Amino acid swaps in a minibinder against a DUF1694 domain-containing protein

The target was a DUF1694 domain-containing protein from Priestia.

Target sequence: MSDQLEEYLERGMYGAKETKRDERRYFLTALRENIELALKKGQVMKKDAAKIKPLLKKVKDGHLFLNGSLSYSYLSPYIQAANQHKVPFTIVQNLEADTDIGLVLTGSEGSLERDIFLD

Starting binder sequence: MDKIYMFTITVPPEGEDFYRVTVKVFDDEDGEAIDELVFIIPPGINLQFIIEFFKEKIKKKLQ

Predicted complex (target, then binder):
């Protein structure tokens, strides 16, 4: 019984690693629990950085992750907005087949209970 | 098997004029970085050029 319990706990830890791997691939290496905002690639391609500027201004310990499959012209308005608010940004590559997410903004107010997507 | 490449550009604080680029490689199975390199970019280099340079560099590593 105690051996089975220990093995069960180890399997739970291993399963959590696999779940985090899938989560990181989908959310551009971010964990869902840390995300304050996410946009799909199609939303990013509209170049409407105004959608994320209010959160960039107020986010604590913010970090912007960008889908590297998108060309610079689509990313530029968001990069400029991040720079203006001193939020570091990261370009993530080799995820083209794994996600339709275009950007993710993480911060200290991330929560699994809040909706992170915009309409 | 599949590796995720990412590069982070840190905006310089006011009074500084160089970018720092951190390149990380993640093992697909562990979610932890297996390699990390830091580059200090000289002042006056265009941010668009920096981004396109590292995107192309990483694209070649994936081929």
């Amino acid at each position: 019984m105690s051996d089975q319990l220990e093995e069960y706990l180890e399997r739970g830890m291993y399963g959590a690693k696999e779940t985090k791997r899938d989560e990181r691939r989908y959310f551009l290496t971010a964990l869902r629990e840390n995300i304050e905002l996410a946009l799909k690639k199609g939303q990013v391609m509209k170049k409407d950085a105004a959608k994320i500027k209010p959160l960039l201004k107020k986010v604590k310990d913010g970090h912007l992750f960008l889908n590297g499959s998108l060309s610079y012209s689509y990313l530029s308005p968001y990069i400029q907005a991040a720079n203006q608010h001193k939020v570091p940004f990261t370009i993530v590559q080799n995820l083209e087949a794994d996600t339709d997410i275009g950007l993710v903004l993480t911060g200290s107010e991330g929560s699994l209970e809040r909706d992170i997507f915009l309409d | 098997m599949d590796k995720i490449y990412m590069f982070t550009i840190t905006v310089p604080p006011e009074g500084e004029d160089f970018y720092r680029v951190t390149v990380k490689v993640f093992d697909d199975e562990d979610g932890e970085a297996i390699d990390e390199l830091v580059f200090i970019i000289p002042p006056g280099i265009n941010l668009q050029f920096i981004i396109e340079f590292f995107k192309e560099k990483i694209k070649k590593k994936l081929q």

All structures and binding effects described here were computed, and none was measured.

Candidate 1 introduced p.Met6Val and p.Lys55His into the starting binder, the initial baseline. Met6, on the first strand, had rested against target Thr29, Thr90 and Val92, while helix residue Lys55 had hydrogen-bonded to the backbone of target Gly68 and Leu70. The pair was predicted to diminish binding greatly. No reliable complex emerged; either shorter side chain may have failed to reach its partners.

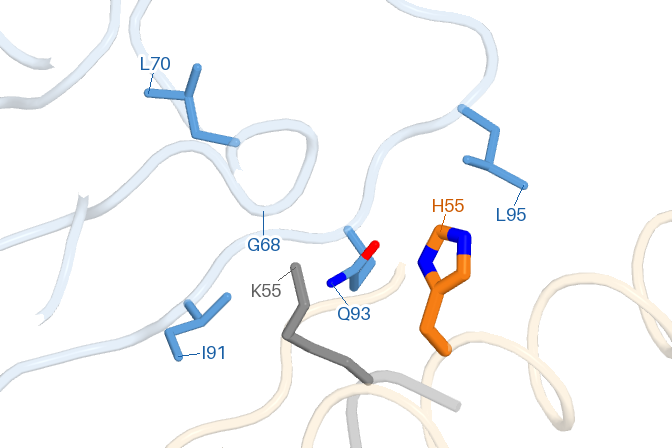
Binder p.Lys55His with target Gly68, Leu70, Ile91, Gln93 and Leu95, showing the old side chain in gray, the new in orange and target residues in blue. Only one of the repeated predictions is pictured each time, with dashes for its possible hydrogen bonds; the description keeps to bonds found in a majority of the models.

Candidate 2 combined p.Ile9Thr and p.Lys59Met. Binder Ile9 had met target Phe89 through backbone hydrogen bonding and packing, and Lys59 had grazed target Gln93. The predicted effect was strongly negative, and the binder could not be placed confidently. A small polar threonine may suit the aromatic ring poorly, although the swaps were not separated.

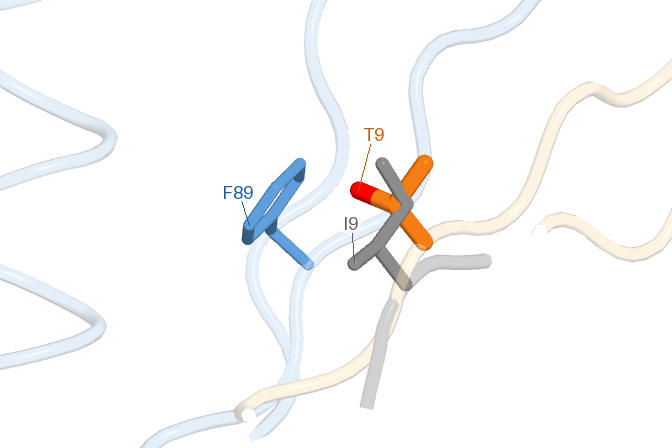
Binder p.Ile9Thr beside target Phe89.

Candidate 3 carried p.Phe7Met, at a strand residue that had paired backbones with target Ile91 and packed against it. It ranked worse. Methionine kept both interactions, so the contacts did not explain the decline.

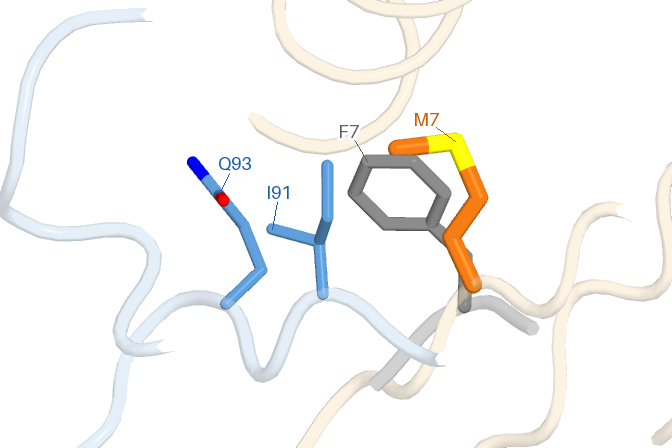
Binder p.Phe7Met with target Ile91 and Gln93.

In candidate 4, p.Glu52Lys reversed the charge of a helix residue that had only brushed target Tyr72. This was computed to be highly unfavorable and gave no dependable binding geometry. So marginal a contact explained little, but added positive charge may have been unwelcome on a target surface rich in lysine and arginine.

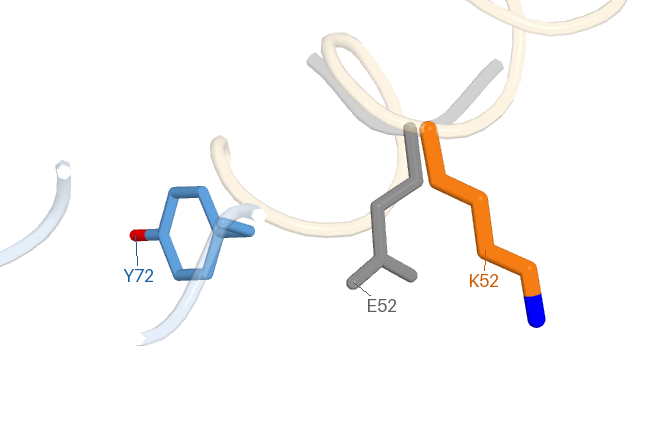
Binder p.Glu52Lys beside target Tyr72.

Candidate 5 made the single swap p.Ile9Trp, where isoleucine had lain against target Phe89. It ranked far worse, with the binder's placement uncertain. The bulky indole may not have fitted beside the paired strands.

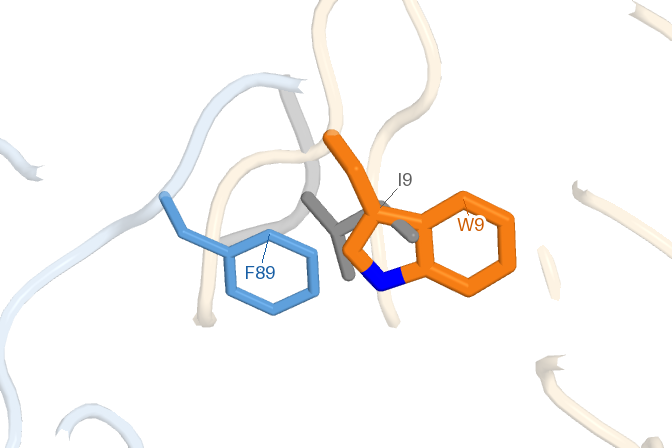
Binder p.Ile9Trp beside target Phe89.

Candidate 6 altered the helix with p.Ile51Leu and p.Ile58Val. Ile51 had sat against target Tyr72, Ile79 and Phe89, and Ile58 against target Gln93. The swaps were predicted to diminish binding sharply, and no trustworthy complex resulted. Both preserved hydrophobic character, suggesting that shape or size mattered.

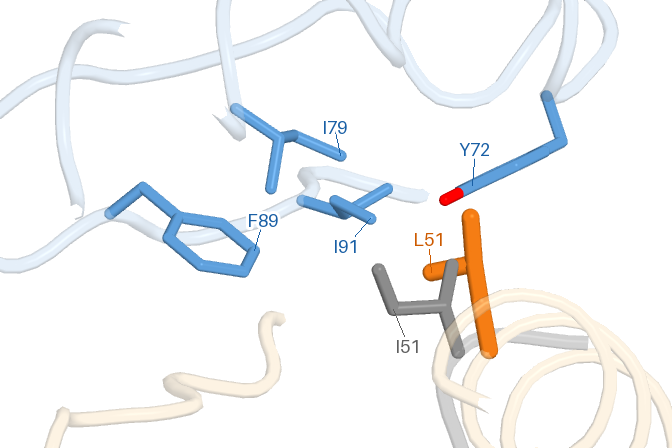
Binder p.Ile51Leu with target Tyr72, Ile79, Phe89 and Ile91.

Candidate 7 paired p.Ile58Val with p.Leu47Phe, at a helix residue that had touched target Phe89. Predicted binding was essentially unchanged, and the baseline stayed. Phe47 reached target Ile79, Asn83 and Phe89, but binder Ile51 lost that last contact and Val58 had no lasting partner. This tolerance of Val58 pointed to p.Ile51Leu as the likelier problem in candidate 6, unless Phe47 compensated here.

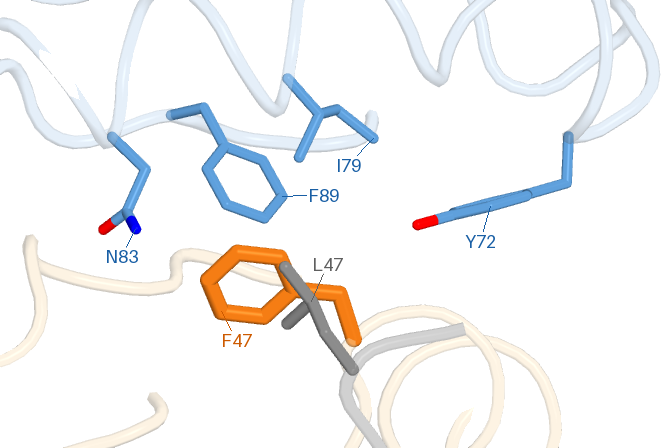
Binder p.Leu47Phe with target Tyr72, Ile79, Asn83 and Phe89.

Candidate 8 joined p.Phe7Val and p.Gln48Leu, whose original residues had contacted target Ile91 and Tyr72, respectively. The combination was computed to be very unfavorable. With no reliable complex to inspect, neither the lost ring nor the lost amide could be singled out.

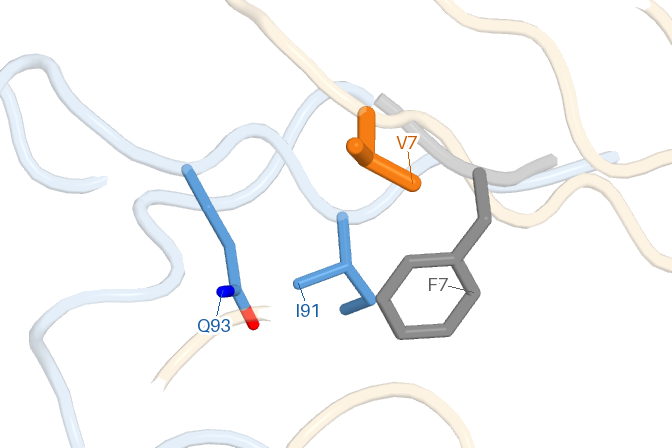
Binder p.Phe7Val with target Ile91 and Gln93, the variant superimposed on the earlier design's pose.

Candidate 9 contained p.Asp2Glu and p.Ile9Phe. Loop residue Asp2 had skimmed target Arg25, and Ile9 had engaged target Phe89. The predicted effect was negative, and the binding arrangement was again uncertain. Together with candidates 2 and 5, this suggested that binder position 9 preferred a medium-sized aliphatic side chain to a polar or aromatic one.

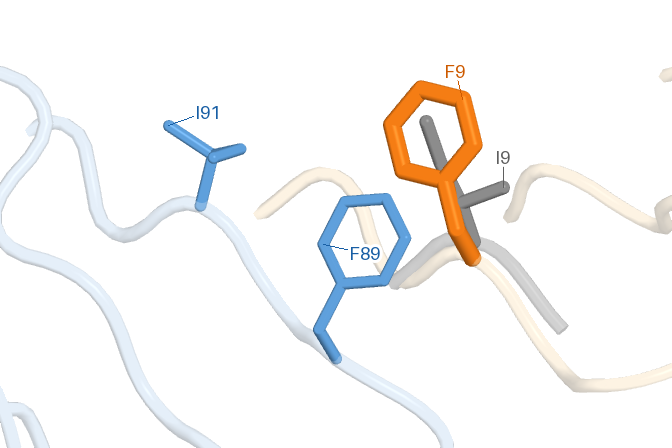
Binder p.Ile9Phe with target Phe89 and Ile91.

Candidate 10 brought together p.Tyr5Ser and p.Glu52Asp. Strand residue Tyr5 had paired backbones with target Gln93, and Glu52 had lightly touched target Tyr72. The swaps were predicted to boost binding, and this design became the baseline. Ser5 paired instead with target Leu95 and lay against target Glu96, indicating that the strand had slid by two residues. Binder Lys3 gained a salt bridge to target Glu96, while binder Met6 and Pro13 reached target Asn94 and Val87, respectively. Asp52 remained peripheral. The new strand alignment plausibly explained the gain, though neither swap was tested alone.

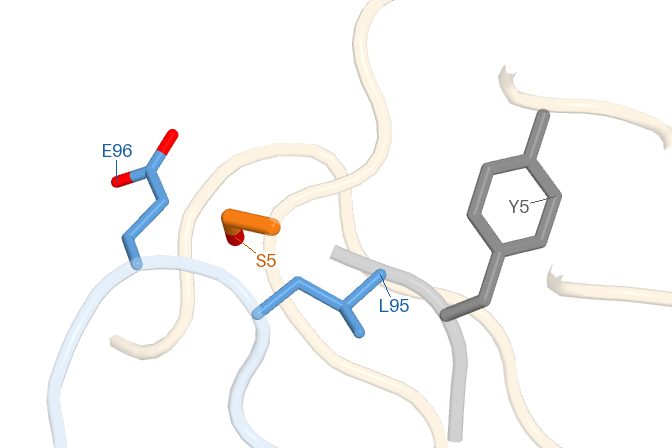
Binder p.Tyr5Ser with target Leu95 and Glu96, the old binder superimposed on the new pose.

Candidate 11 placed p.Tyr19Trp on the second strand, where tyrosine had made glancing contact with target Asn83. It ranked about level with the baseline and was not kept. Tryptophan settled against that asparagine, but binder Lys55 lost its hydrogen bond to target Leu70, perhaps offsetting the added packing.

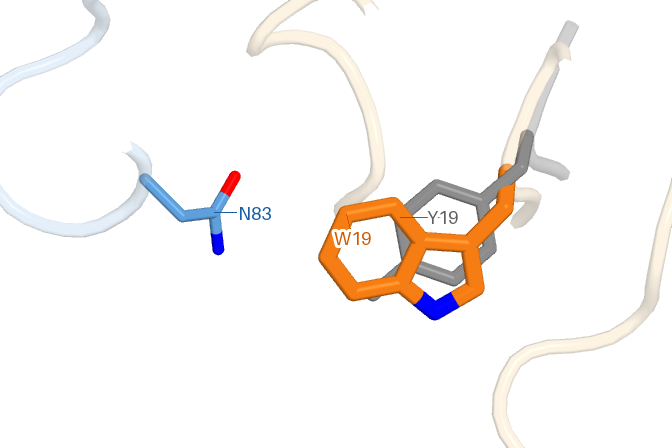
Binder p.Tyr19Trp beside target Asn83.

Candidate 12 combined p.Gly31Asp and p.Leu47Asn. Loop residue Gly31 had lacked a consistent target partner, and Leu47 by now only grazed target Tyr72. The predicted effect was positive, and both swaps were carried forward. Asp31 lay against target Arg21 and Arg24, forming a salt bridge with the latter, and Asn47 met target Phe89. Binder Ser5, Met6 and Asp27 gained contacts with target Arg25, whereas binder Glu29 lost its links to target Arg25 and Asn94, and binder Lys55 its bond to target Leu70. A carboxylate among arginines offered a likely reason, but the credit could not be divided.

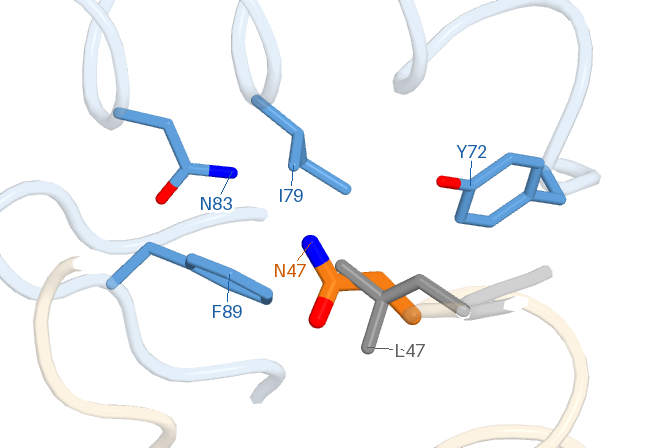
Binder p.Leu47Asn with target Tyr72, Ile79, Asn83 and Phe89.

Candidate 13 carried p.Phe7Val and p.Glu14Tyr. In this baseline, Phe7 had paired with target Gln93 and packed against it and target Leu95, while loop residue Glu14 had made a backbone hydrogen bond to target Lys86. The candidate ranked far worse. Val7 retained only the backbone pairing, Tyr14 scarcely reached target Lys86, and binder Lys3 lost its salt bridge, although binder Leu62 picked up target Leu95. Every replacement of Phe7 had accompanied a decline, suggesting that its ring mattered, though Tyr14 may have contributed.

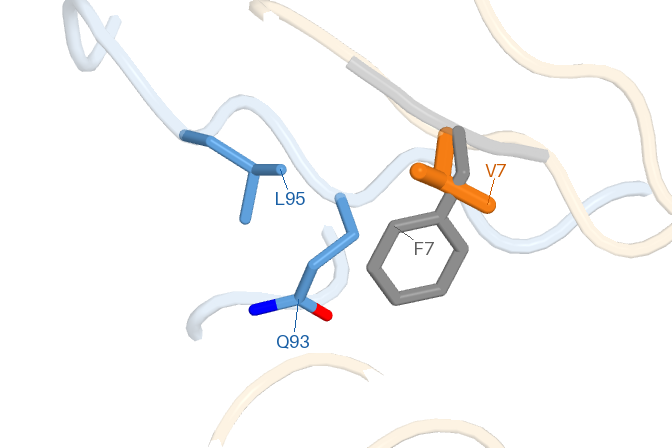
Binder p.Phe7Val with target Gln93 and Leu95.

Candidate 14 made the swap p.Val11Ile, at a strand residue that had paired backbones with target Phe89 and packed against it. It was computed to be favorable and became the baseline. Isoleucine preserved both interactions, and binder Glu14 gained a backbone hydrogen bond to target Asn83. The extra carbon may have filled the space better and helped seat the following loop.

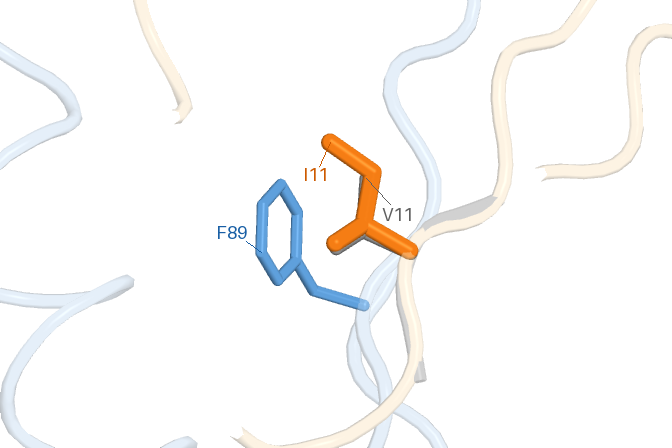
Binder p.Val11Ile beside target Phe89.

Candidate 15 repeated p.Tyr19Trp, with Tyr19 now lacking any persistent target contact. The swap was predicted to diminish binding. Tryptophan likewise found no partner, and the backbone bond from binder Glu14 to target Asn83 disappeared. The larger ring may have disturbed this recently acquired bond, which would fit its earlier neutral result.

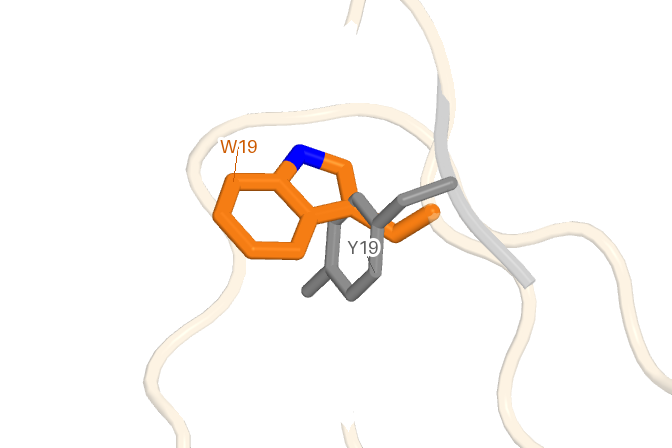
Binder p.Tyr19Trp, with no target residue near enough to draw.

In candidate 16, p.Asn47Gly removed a side chain that had leaned on target Phe89. The predicted effect was strongly negative. Gly47 merely brushed target Tyr72, although binder Thr10 and Asp31 gained contacts with target Thr90 and Lys20, respectively. Lost packing and glycine's tendency to loosen helices were both plausible causes.

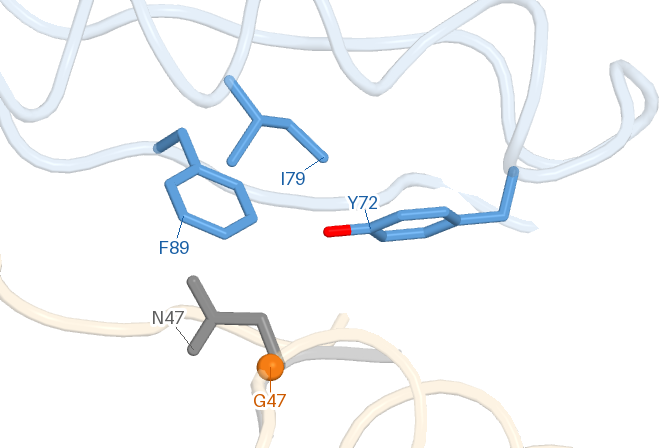
Binder p.Asn47Gly with target Tyr72, Ile79 and Phe89.

Candidate 17 changed the helix through p.Gln48Glu and p.Glu56Lys. Gln48 had rested on target Tyr72, and Glu56 had made no regular target contact. The pair was computed to be neutral and was not adopted. Glu48 kept the tyrosine contact, probably because it resembles glutamine in shape, and binder Glu14 added packing against target Asn83.

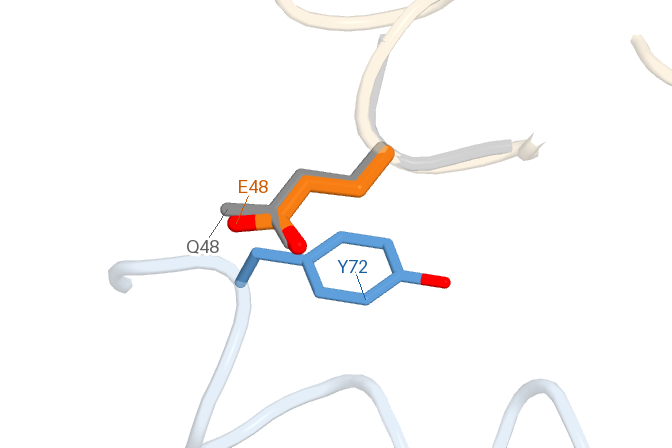
Binder p.Gln48Glu beside target Tyr72.

Candidate 18 combined p.Tyr19Trp with p.Asp28Glu. Tyr19 had been without a stable target partner, and loop residue Asp28 had formed a backbone hydrogen bond to target Arg21. It ranked worse. Glu28 kept that bond but approached the like charge of target Glu96, and Trp19 remained unengaged. Binder Asp31 gained contacts with target Lys20 and Arg24, yet binder Glu14 again lost its backbone bond to target Asn83. Given candidate 15, tryptophan alone could have accounted for the decline.

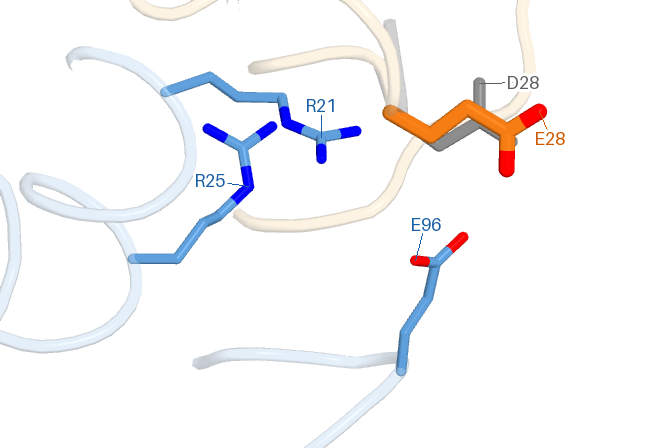
Binder p.Asp28Glu with target Arg21, Arg25 and Glu96.

The best design overall was candidate 14, carrying p.Tyr5Ser, p.Val11Ile, p.Gly31Asp, p.Leu47Asn and p.Glu52Asp. It ranked far better than the starting binder, and its interface was predicted with confidence.

Final binder sequence: MDKISMFTITIPPEGEDFYRVTVKVFDDEDDEAIDELVFIIPPGINNQFIIDFFKEKIKKKLQ

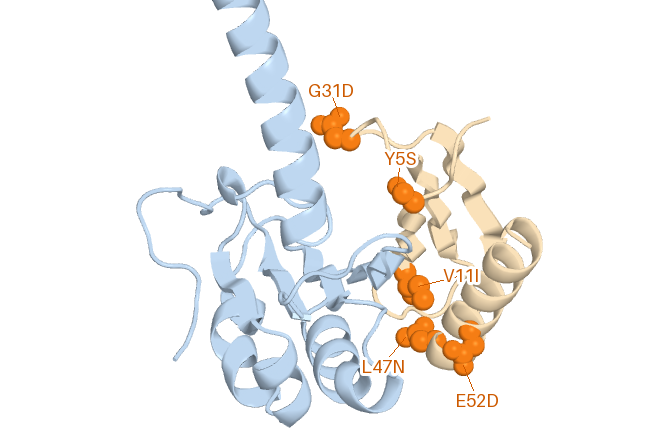
The final complex, with the target in pale blue, the binder in pale orange and side chains that differ from the start as orange spheres.

The predictions favored a binder strand whose positions 5, 7, 9 and 11 paired backbones with target Leu95, Gln93, Ile91 and Phe89, respectively. The preferred side chains were a small serine at 5 (introduced together with Asp52), an aromatic phenylalanine at 7, and isoleucine at 9 and 11, although position 9 was varied only before the strand slid. Around this core they favored complementary charges, with binder Lys3 facing target Glu96 and binder Asp31 facing target Arg24. On the binder helix, they favored keeping Asn47 against target Phe89, glutamine or glutamate at 48 against target Tyr72, the branched Ile51 against both rings, and Lys55 within reach of the target Gly68 backbone.

The predictions argued against methionine at binder position 7, tryptophan at 9, glycine at 47, lysine at 52 and, in the final interface, tryptophan at 19. Valine at 6 or 7, threonine or phenylalanine at 9, leucine at 51 and histidine at 55 also looked best avoided, though that evidence came only from paired swaps.